Designing an antibody Fv against a bacterial DUF6894 domain protein

The chemical problem at this site is that acidic, basic and hydrophobic side chains lie close together across strands, loops and helical surface. A binder has to cover the hydrophobic parts while offering partners to the charges and backbone groups it takes out of water. The target is a bacterial DUF6894 domain-containing protein, and the sequence may represent just one domain of it.

Target sequence: MPIFFIHSRRGGEIVRDVEGQELPGLEAAQAAATATVRELLADEIKHAKGPTLEAMIIADENGKELMTVRAKDILPEPLK

Starting Fv: VH: EVQLVESGGGLVKPGGSLKLSCAASGFTFSKYGMSWVRQTPEKRLEWVAMILRSGNTTYYPDSVKGRFTISRDNAKNTLYLQMSSLRSEDTAMYYCARVHSYIGLDYWGQGTLVTVSA VL: DIQMTQSPASQSASLGESVTITCLASQTIQLSLAWYQQKPGKSPQLLIYAASQLRDGVPSRFSGSGSGTKFSFKISSLQAEDFVSYYCQQYWSPHTTFGGGTKLEIK

This is the structural model for those sequences.
Amino acid sequence: MPIFFIHSRRGGEIVRDVEGQELPGLEAAQAAATATVRELLADEIKHAKGPTLEAMIIADENGKELMTVRAKDILPEPLK
Amino acid sequence: EVQLVESGGGLVKPGGSLKLSCAASGFTFSKYGMSWVRQTPEKRLEWVAMILRSGNTTYYPDSVKGRFTISRDNAKNTLYLQMSSLRSEDTAMYYCARVHSYIGLDYWGQGTLVTVSA
Amino acid sequence: DIQMTQSPASQSASLGESVTITCLASQTIQLSLAWYQQKPGKSPQLLIYAASQLRDGVPSRFSGSGSGTKFSFKISSLQAEDFVSYYCQQYWSPHTTFGGGTKLEIK
Repeated sequence: MPIFFIHSRRGGEIVRDVEGQELPGLEAAQAAATATVRELLADEIKHAKGPTLEAMIIADENGKELMTVRAKDILPEPLK
Repeated sequence: EVQLVESGGGLVKPGGSLKLSCAASGFTFSKYGMSWVRQTPEKRLEWVAMILRSGNTTYYPDSVKGRFTISRDNAKNTLYLQMSSLRSEDTAMYYCARVHSYIGLDYWGQGTLVTVSA
Repeated sequence: DIQMTQSPASQSASLGESVTITCLASQTIQLSLAWYQQKPGKSPQLLIYAASQLRDGVPSRFSGSGSGTKFSFKISSLQAEDFVSYYCQQYWSPHTTFGGGTKLEIK
């Protein structure tokens, strides 16, 4: 099963996913990234510190970027 | 409530072997990566091993590679660390920890002490 | 491996004061830095992730800042329970490393 690395970007800088996830394909990786955006934004709203989450970046084992999931595309309209 | 309980620590001679266990409860074990981190007598924290949720992918620092093996049994909600060729510098409190890729090591066990002494 | 240099190794302070702890990374780790608190006889507990993001339930007197190679951790208005040990951790590399720790002691 391929490994995907789903990094996050805040303030133009990266929080690296060092664990990676074994997922059956890019669609599963996109679903995992979307769920992570929701989780991290919920915590961020509670604490309001530091740069806000901008995106999740899905990469393969070689570091090739495959897809970007933007936080603003997941947020409800009042929070964009 | 997330709980991680280590066991299997003890006194062992240099060159010996020991297997640690970590029993997990309060979360879906198979959805999380797991890690072993040790704390030396000097209070330094040293990462020792990481295993992904399926058990198929593992990572080690050079200091333990070839001597330690991390494994997991998802049916038993248990994480393991097989240690061999033990050295005095391996003396530490060994913690198991749950890996959250974006938050860090978010839950830790209480630790199990390993003493390597002649 | 990425080295994390944490300073000071120990610090004395009084209740109600503020303290700052610093971690320097040997190469850029961007925002991949966490801060842990360890009470005596207990395991470390994660306080801050992504350099500045407080974990749910962490009091607002704790804060983190920095990016790249230089990071700071600050406790404002010190409480009695804060006089324990603190560690930074980089997780930019799969070969994660910790700072040497800071023991905070009441004066």

All structures and outcomes here are computed, so real binding may differ. HC and LC mark the antibody's heavy and light chains, each numbered sequentially, and residues without either label belong to the target. Each round is compared with the reference, the best design up to that point.

1. Histidine in place of HC Tyr102, in CDR-H3, is predicted to improve binding and becomes part of the reference. Both rings rest against Ile6, Thr36, Leu40 and Met56. The tyrosine's hydrogen bond to the Ile6 backbone disappears, as does one from HC Ser101 to Glu19, although the histidine makes the Ile6 bond in later models. A smaller ring may fit this pocket more comfortably, but the contacts alone do not explain the gain.

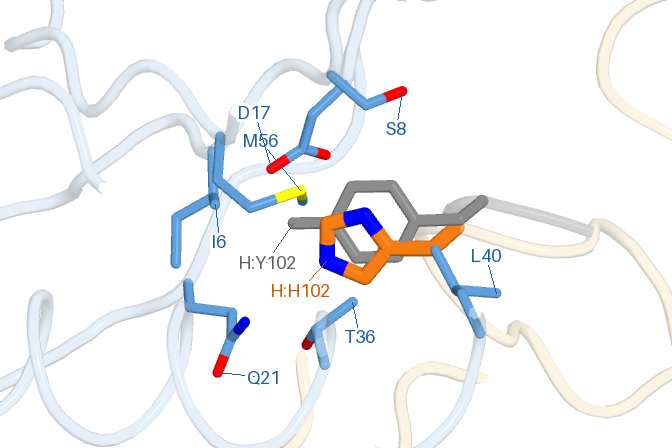
Histidine in place of HC Tyr102 near Ile6, Thr36, Leu40 and Met56, with the old side chain gray, the new one orange and target residues blue. Only one of the repeated predictions is pictured each time, with dashes for its possible hydrogen bonds; the discussion ignores those that don't recur across predictions.

2. With tyrosine in place of LC Gln30, in CDR-L1, predicted binding is weaker. The glutamine lies against Ile14 and hydrogen bonds to its backbone, whereas the tyrosine only grazes Glu13 and Ile14. The neighboring backbone bond between LC Leu31 and Ile14 goes too, suggesting that the ring disturbs the loop's fit along this strand.

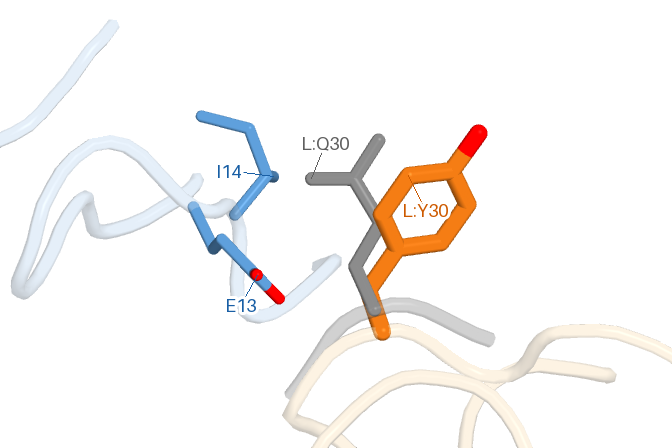
Tyrosine in place of LC Gln30, with Glu13 and Ile14.

3. Asparagine in place of HC Thr57, in CDR-H2, leaves predicted affinity about the same, so the reference stands. The threonine's hydrogen bond to Glu22 gives way to a faint contact with Ile3. That bond is probably worth little, as is common where water competes for polar groups.

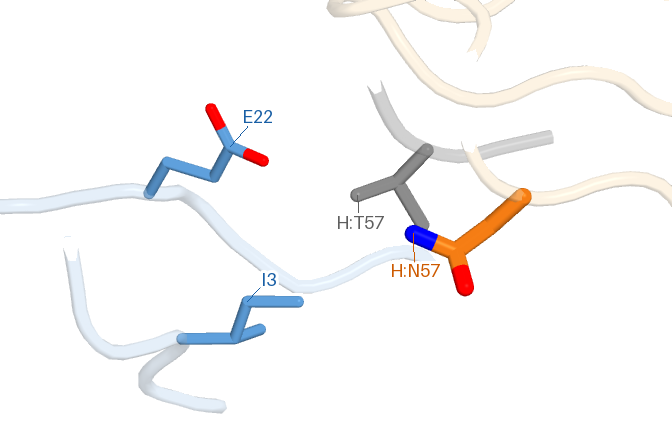
Asparagine in place of HC Thr57, with Ile3 and Glu22.

4. Arginine in place of LC Leu31 makes little difference to predicted binding and is not kept. It retains the contacts with Arg10 and Glu13 and the backbone bond to Ile14, while exchanging Val15 for Pro51. LC Gln53 loses its bond to the Pro51 backbone. Apparently either long side chain can serve here.

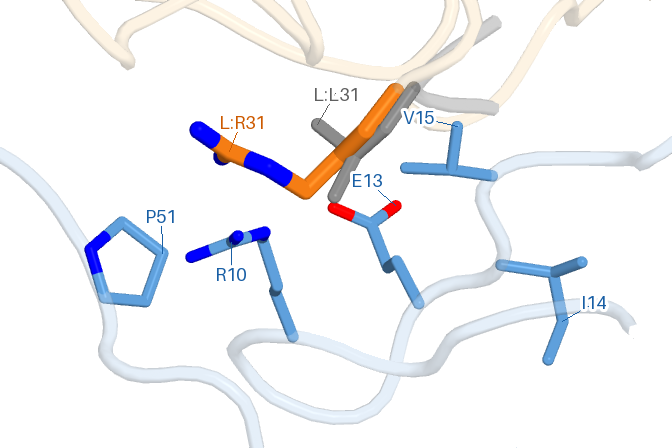
Arginine in place of LC Leu31, with Arg10, Glu13, Ile14, Val15 and Pro51.

5. With arginine in place of HC Leu52, in CDR-H2, predicted affinity is higher, and the reference is updated. The leucine simply leans on Glu19 and Glu22. The arginine contacts Ile3 and Glu19 and hydrogen bonds to the Glu19 backbone, while HC Arg53 gains a backbone bond to Glu19 as well. A positively charged donor plausibly suits this acidic loop better than a hydrocarbon does.

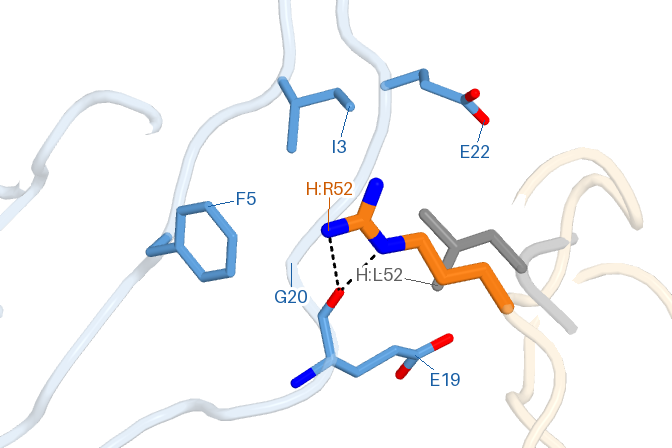
Arginine in place of HC Leu52, with Ile3, Glu19 and Glu22.

6. Asparagine in place of HC Ser54, tyrosine in place of HC His102 and asparagine in place of LC Gln53 are together predicted to impair binding severely. HC Asn54 still bonds to Glu22, and HC Tyr102 to the Ile6 backbone. In CDR-L2, however, LC Gln53 had touched Arg10 and Glu44 and bonded to the backbone of Lys49 and Pro51, all of which the shorter asparagine hardly reaches. Bonds from HC Arg53 to Gln21 and LC Tyr49 to Glu44 also vanish. The shortening is a plausible cause, though the tyrosine also reverses round 1.

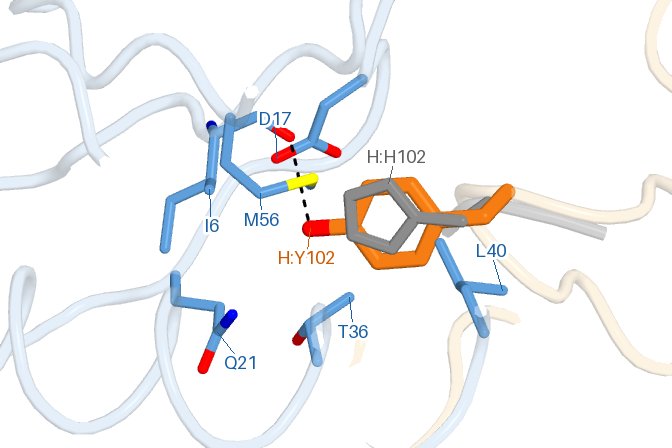
Tyrosine in place of HC His102, with Ile6, Asp17, Thr36, Leu40 and Met56.

7. Predicted binding is weaker with glycine in place of HC Arg53, valine in place of LC Ile29 and alanine in place of LC Leu31. The glycine gives up a salt bridge and backbone bond to Glu19 and a hydrogen bond to Gln21. The alanine keeps its backbone bond to Ile14 but no longer covers Arg10, Glu13 or Val15. LC position 29 is marginal either way, so the two larger truncations are the likelier causes.

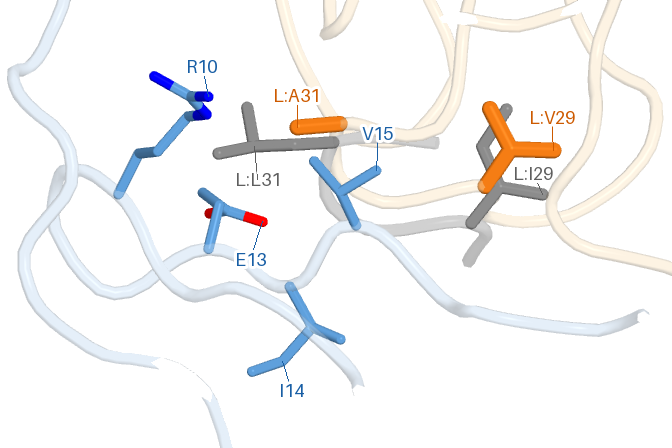
Alanine in place of LC Leu31 and valine in place of LC Ile29, with Arg10, Glu13, Ile14 and Val15.

8. Glutamine in place of LC Asp56, in CDR-L2, leaves predicted affinity essentially unchanged, and the aspartate stays. It forms a salt bridge with Lys46 but also sits near the like charge of Asp43. The glutamine scarcely meets either, so the lost attraction and the relieved repulsion may cancel.

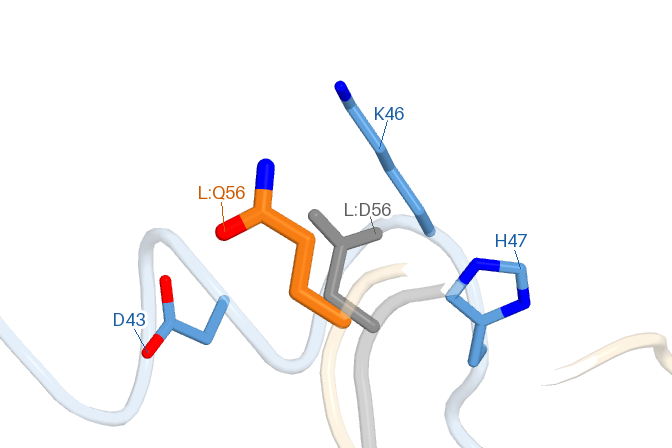
Glutamine in place of LC Asp56, with Asp43, Lys46 and His47.

9. Glutamate in place of LC Ala50, also in CDR-L2, makes predicted binding much weaker. The alanine merely rests against Arg10, while the glutamate adds a salt bridge to it, a hydrogen bond to Ser8 and contact with Val15. The only loss is the bond from LC Tyr49 to Glu44, which hardly explains so large a drop. Burying a carboxylate in a tight space may cost more than its new partners repay.

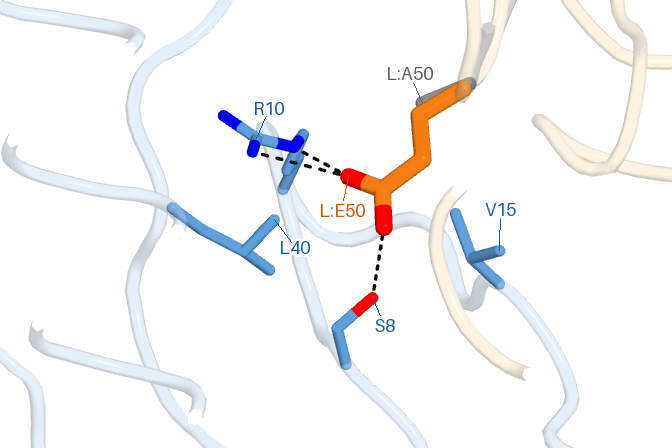
Glutamate in place of LC Ala50, with Ser8, Arg10, Val15 and Leu40.

10. Valine in place of LC Leu54 has no clear effect on predicted binding and is set aside. The leucine lies against Lys49, while the shorter valine only brushes His47 and Lys49. This CDR-L2 contact seems to contribute little.

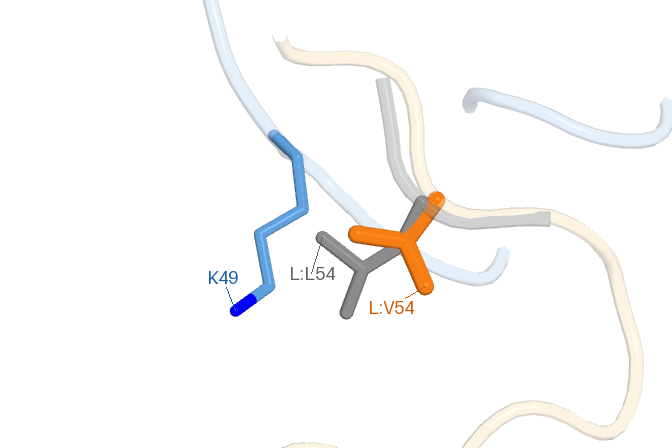
Valine in place of LC Leu54, with Lys49.

11. With glycine in place of HC Asn56, tyrosine in place of HC His102 and asparagine in place of LC Gln53, predicted affinity is far lower. HC Asn56 had little contact to lose, and the tyrosine keeps the histidine's partners. LC Asn53 again misses the Lys49 and Pro51 backbone bonds, the same neighboring bonds to Gln21 and Glu44 break, and HC Ile103 leaves Leu40. The two substitutions shared with round 6 are the main suspects, but their effects cannot be separated.

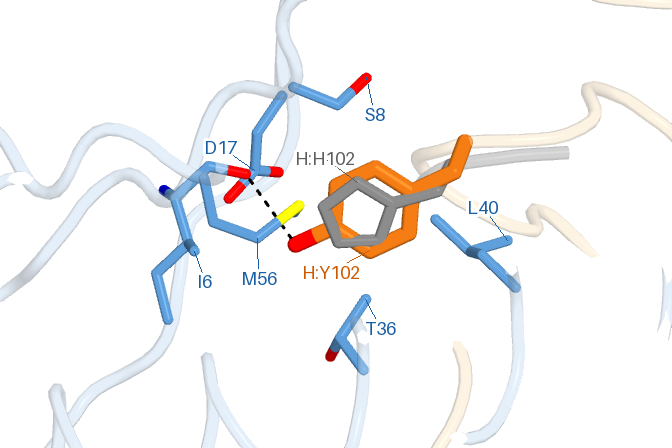
Tyrosine in place of HC His102, with Ile6, Ser8, Thr36, Leu40 and Met56.

12. Isoleucine in place of HC Arg53, histidine in place of LC Ser32 and phenylalanine in place of LC Tyr91 are predicted to impair binding greatly. The isoleucine touches Glu22 but cannot replace the arginine's bonds to Glu19 and Gln21, and HC Gly33 loses its backbone bond to Glu19. The histidine preserves the serine's bond to the Arg16 backbone and picks up Val15, which LC Phe91 leaves. A new salt bridge from LC Arg55 to Asp43 evidently does not make up for the combined losses.

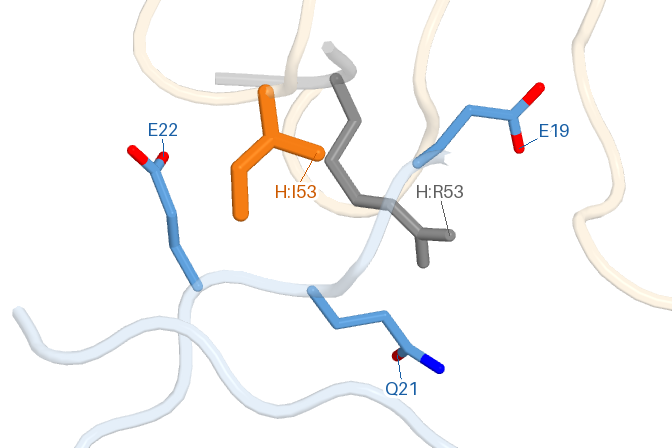
Isoleucine in place of HC Arg53, with Glu19, Gln21 and Glu22.

13. Asparagine in place of HC Arg53, methionine in place of HC His102 and tyrosine in place of LC Ser93 give much lower predicted affinity. The asparagine bonds to the Glu22 backbone instead of holding Glu19 and Gln21. The methionine spreads further in the pocket, reaching His7, Ser8 and Asp17, but lacks the bond to Ile6. LC position 93 stays peripheral. Broader packing does not seem to compensate for the missing polar contacts.

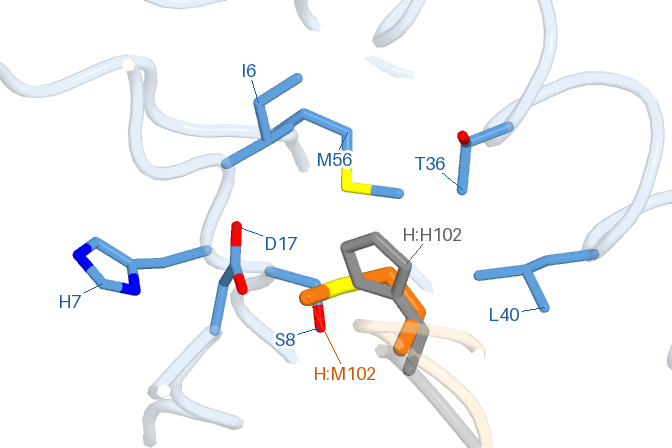
Methionine in place of HC His102, with Ile6, His7, Ser8, Thr36, Leu40 and Met56.

14. Lysine in place of HC Arg53, tryptophan in place of LC Tyr49 and aspartate in place of LC Ser52 weaken predicted binding. The lysine keeps the charge yet hardly engages Glu19 or Gln21, suggesting that those contacts need arginine's broad guanidinium group. The tryptophan, in the framework, trades the hydrogen bond to Glu44 for packing against Arg10 and Leu40, and LC Gln53 loses its Pro51 bond. The aspartate, like the serine, makes only glancing contact. No single substitution can be blamed.

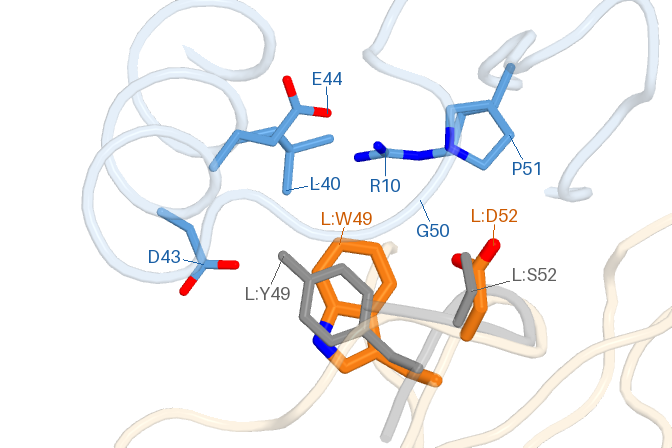
Tryptophan in place of LC Tyr49 and aspartate in place of LC Ser52, with Arg10, Leu40, Glu44 and Pro51.

15. Predicted binding is far weaker with lysine in place of HC Arg52, phenylalanine in place of LC Tyr49 and leucine in place of LC Gln53. The lysine retains the Glu19 backbone bond but leaves Ile3. The phenylalanine has no hydroxyl for Glu44, and the leucine keeps only Arg10, having no amide for the Lys49 and Pro51 backbone. HC bonds to Gln21, Glu22 and Glu39 go as well, so the damage appears widespread.

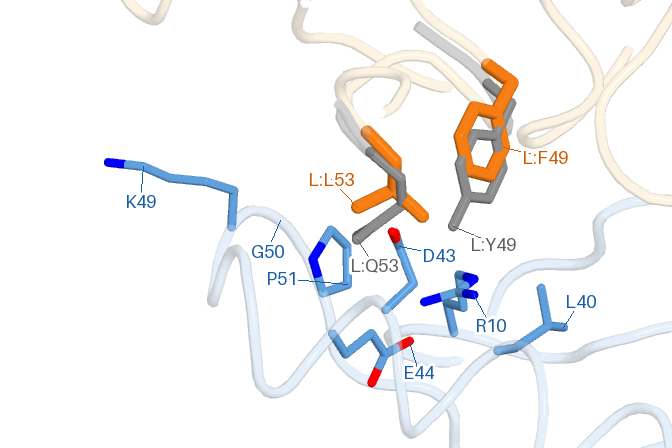
Leucine in place of LC Gln53 and phenylalanine in place of LC Tyr49, with Arg10, Glu44, Lys49 and Pro51.

16. Aspartate in place of HC Ser54, arginine in place of HC Tyr59 and arginine in place of HC Ile103 are predicted to improve binding, and all three enter the reference. In CDR-H3, HC Arg103 keeps the isoleucine's contact with Leu40 and adds salt bridges to Glu39 and Asp43, while HC His102 gains a hydrogen bond to Ser8. HC Asp54 swaps a bond to Glu22 for like-charge proximity, and HC position 59 has no lasting contact before or after. HC Arg103 is the likeliest source of the gain, though it is not tested alone.

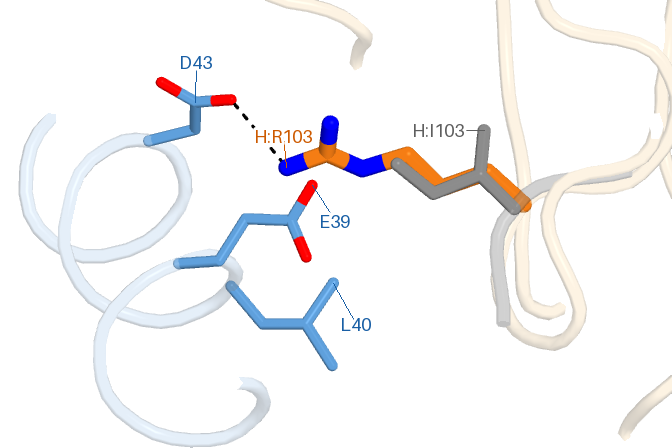
Arginine in place of HC Ile103, with Glu39, Leu40 and Asp43.

17. Tryptophan in place of LC Ser32, in CDR-L1, is predicted to impair binding sharply. The serine hydrogen bonds to the Arg16 backbone, while the tryptophan variant cannot be placed on the target with confidence. The indole may be too large for the space, but the uncertain structure cannot confirm that.

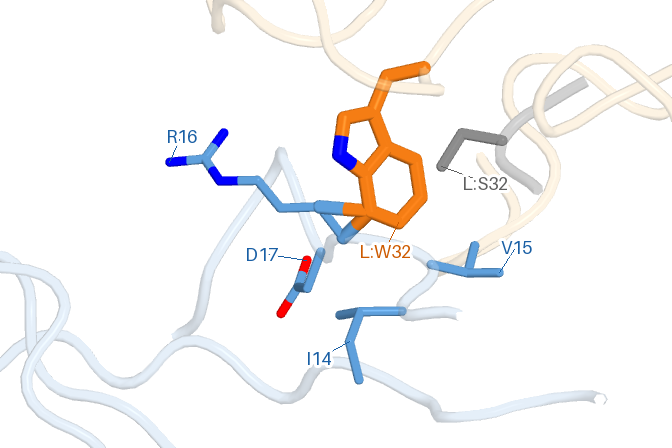
Tryptophan in place of LC Ser32, with Ile14, Val15, Arg16 and Asp17.

18. With phenylalanine in place of LC Asp56, predicted affinity stays about level, and the reference is unchanged. Both the Lys46 salt bridge and the repulsion from Asp43 disappear, the ring only skims Asp43 and His47, and LC Tyr49 loses contact with Leu40. As in round 8, this position looks tolerant.

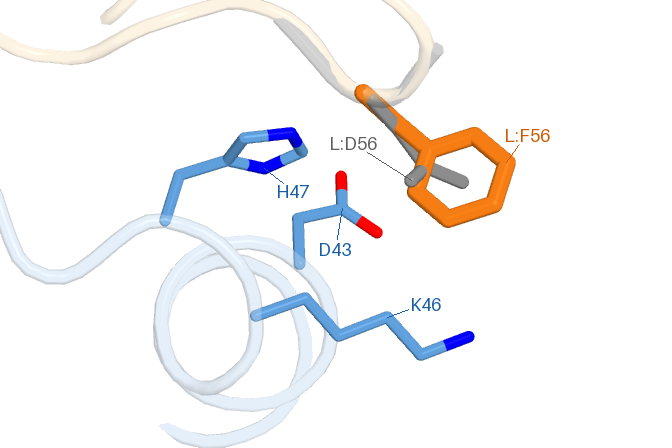
Phenylalanine in place of LC Asp56, with Asp43, Lys46 and His47.

The best design is the reference from round 16, carrying HC Arg52, Asp54, Arg59, His102 and Arg103 with the original LC. Its interface is modelled confidently, and its predicted binding is much stronger than that of the starting Fv.

Final Fv: VH: EVQLVESGGGLVKPGGSLKLSCAASGFTFSKYGMSWVRQTPEKRLEWVAMIRRDGNTTRYPDSVKGRFTISRDNAKNTLYLQMSSLRSEDTAMYYCARVHSHRGLDYWGQGTLVTVSA VL: DIQMTQSPASQSASLGESVTITCLASQTIQLSLAWYQQKPGKSPQLLIYAASQLRDGVPSRFSGSGSGTKFSFKISSLQAEDFVSYYCQQYWSPHTTFGGGTKLEIK

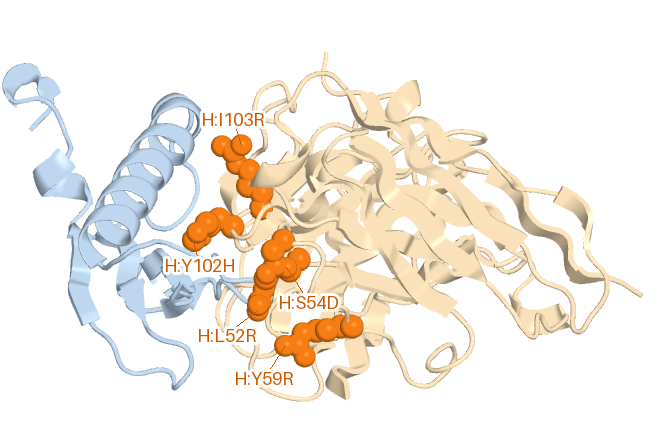
The final complex, with the target pale blue, the binder pale orange and side chains that differ from the start shown as orange spheres.

For this target, the predictions favor positively charged donors at the acidic patches: arginines at HC 52 and 53 for the loop around Glu19 and Gln21, and probably at HC 103, where the stem covers Leu40 and the tip reaches Glu39 and Asp43. At HC 102 they favor histidine, a compact polar ring that fits among Thr36, Leu40 and Met56 and can bond to Ile6 and Ser8.

On the LC, the predictions favor preserving the hydrogen bonds from LC Gln30, Leu31 and Ser32 to the backbone of Ile14 and Arg16. They also support keeping LC Gln53 for the Lys49 and Pro51 backbone and LC Tyr49 for Glu44, although that evidence, like the case for HC Arg53, comes from combined substitutions. HC 57 and LC 54 and 56 tolerate the replacements tried. The changes to avoid are tyrosine at LC 30, tryptophan at LC 32 and glutamate at LC 50, even though the last forms a salt bridge.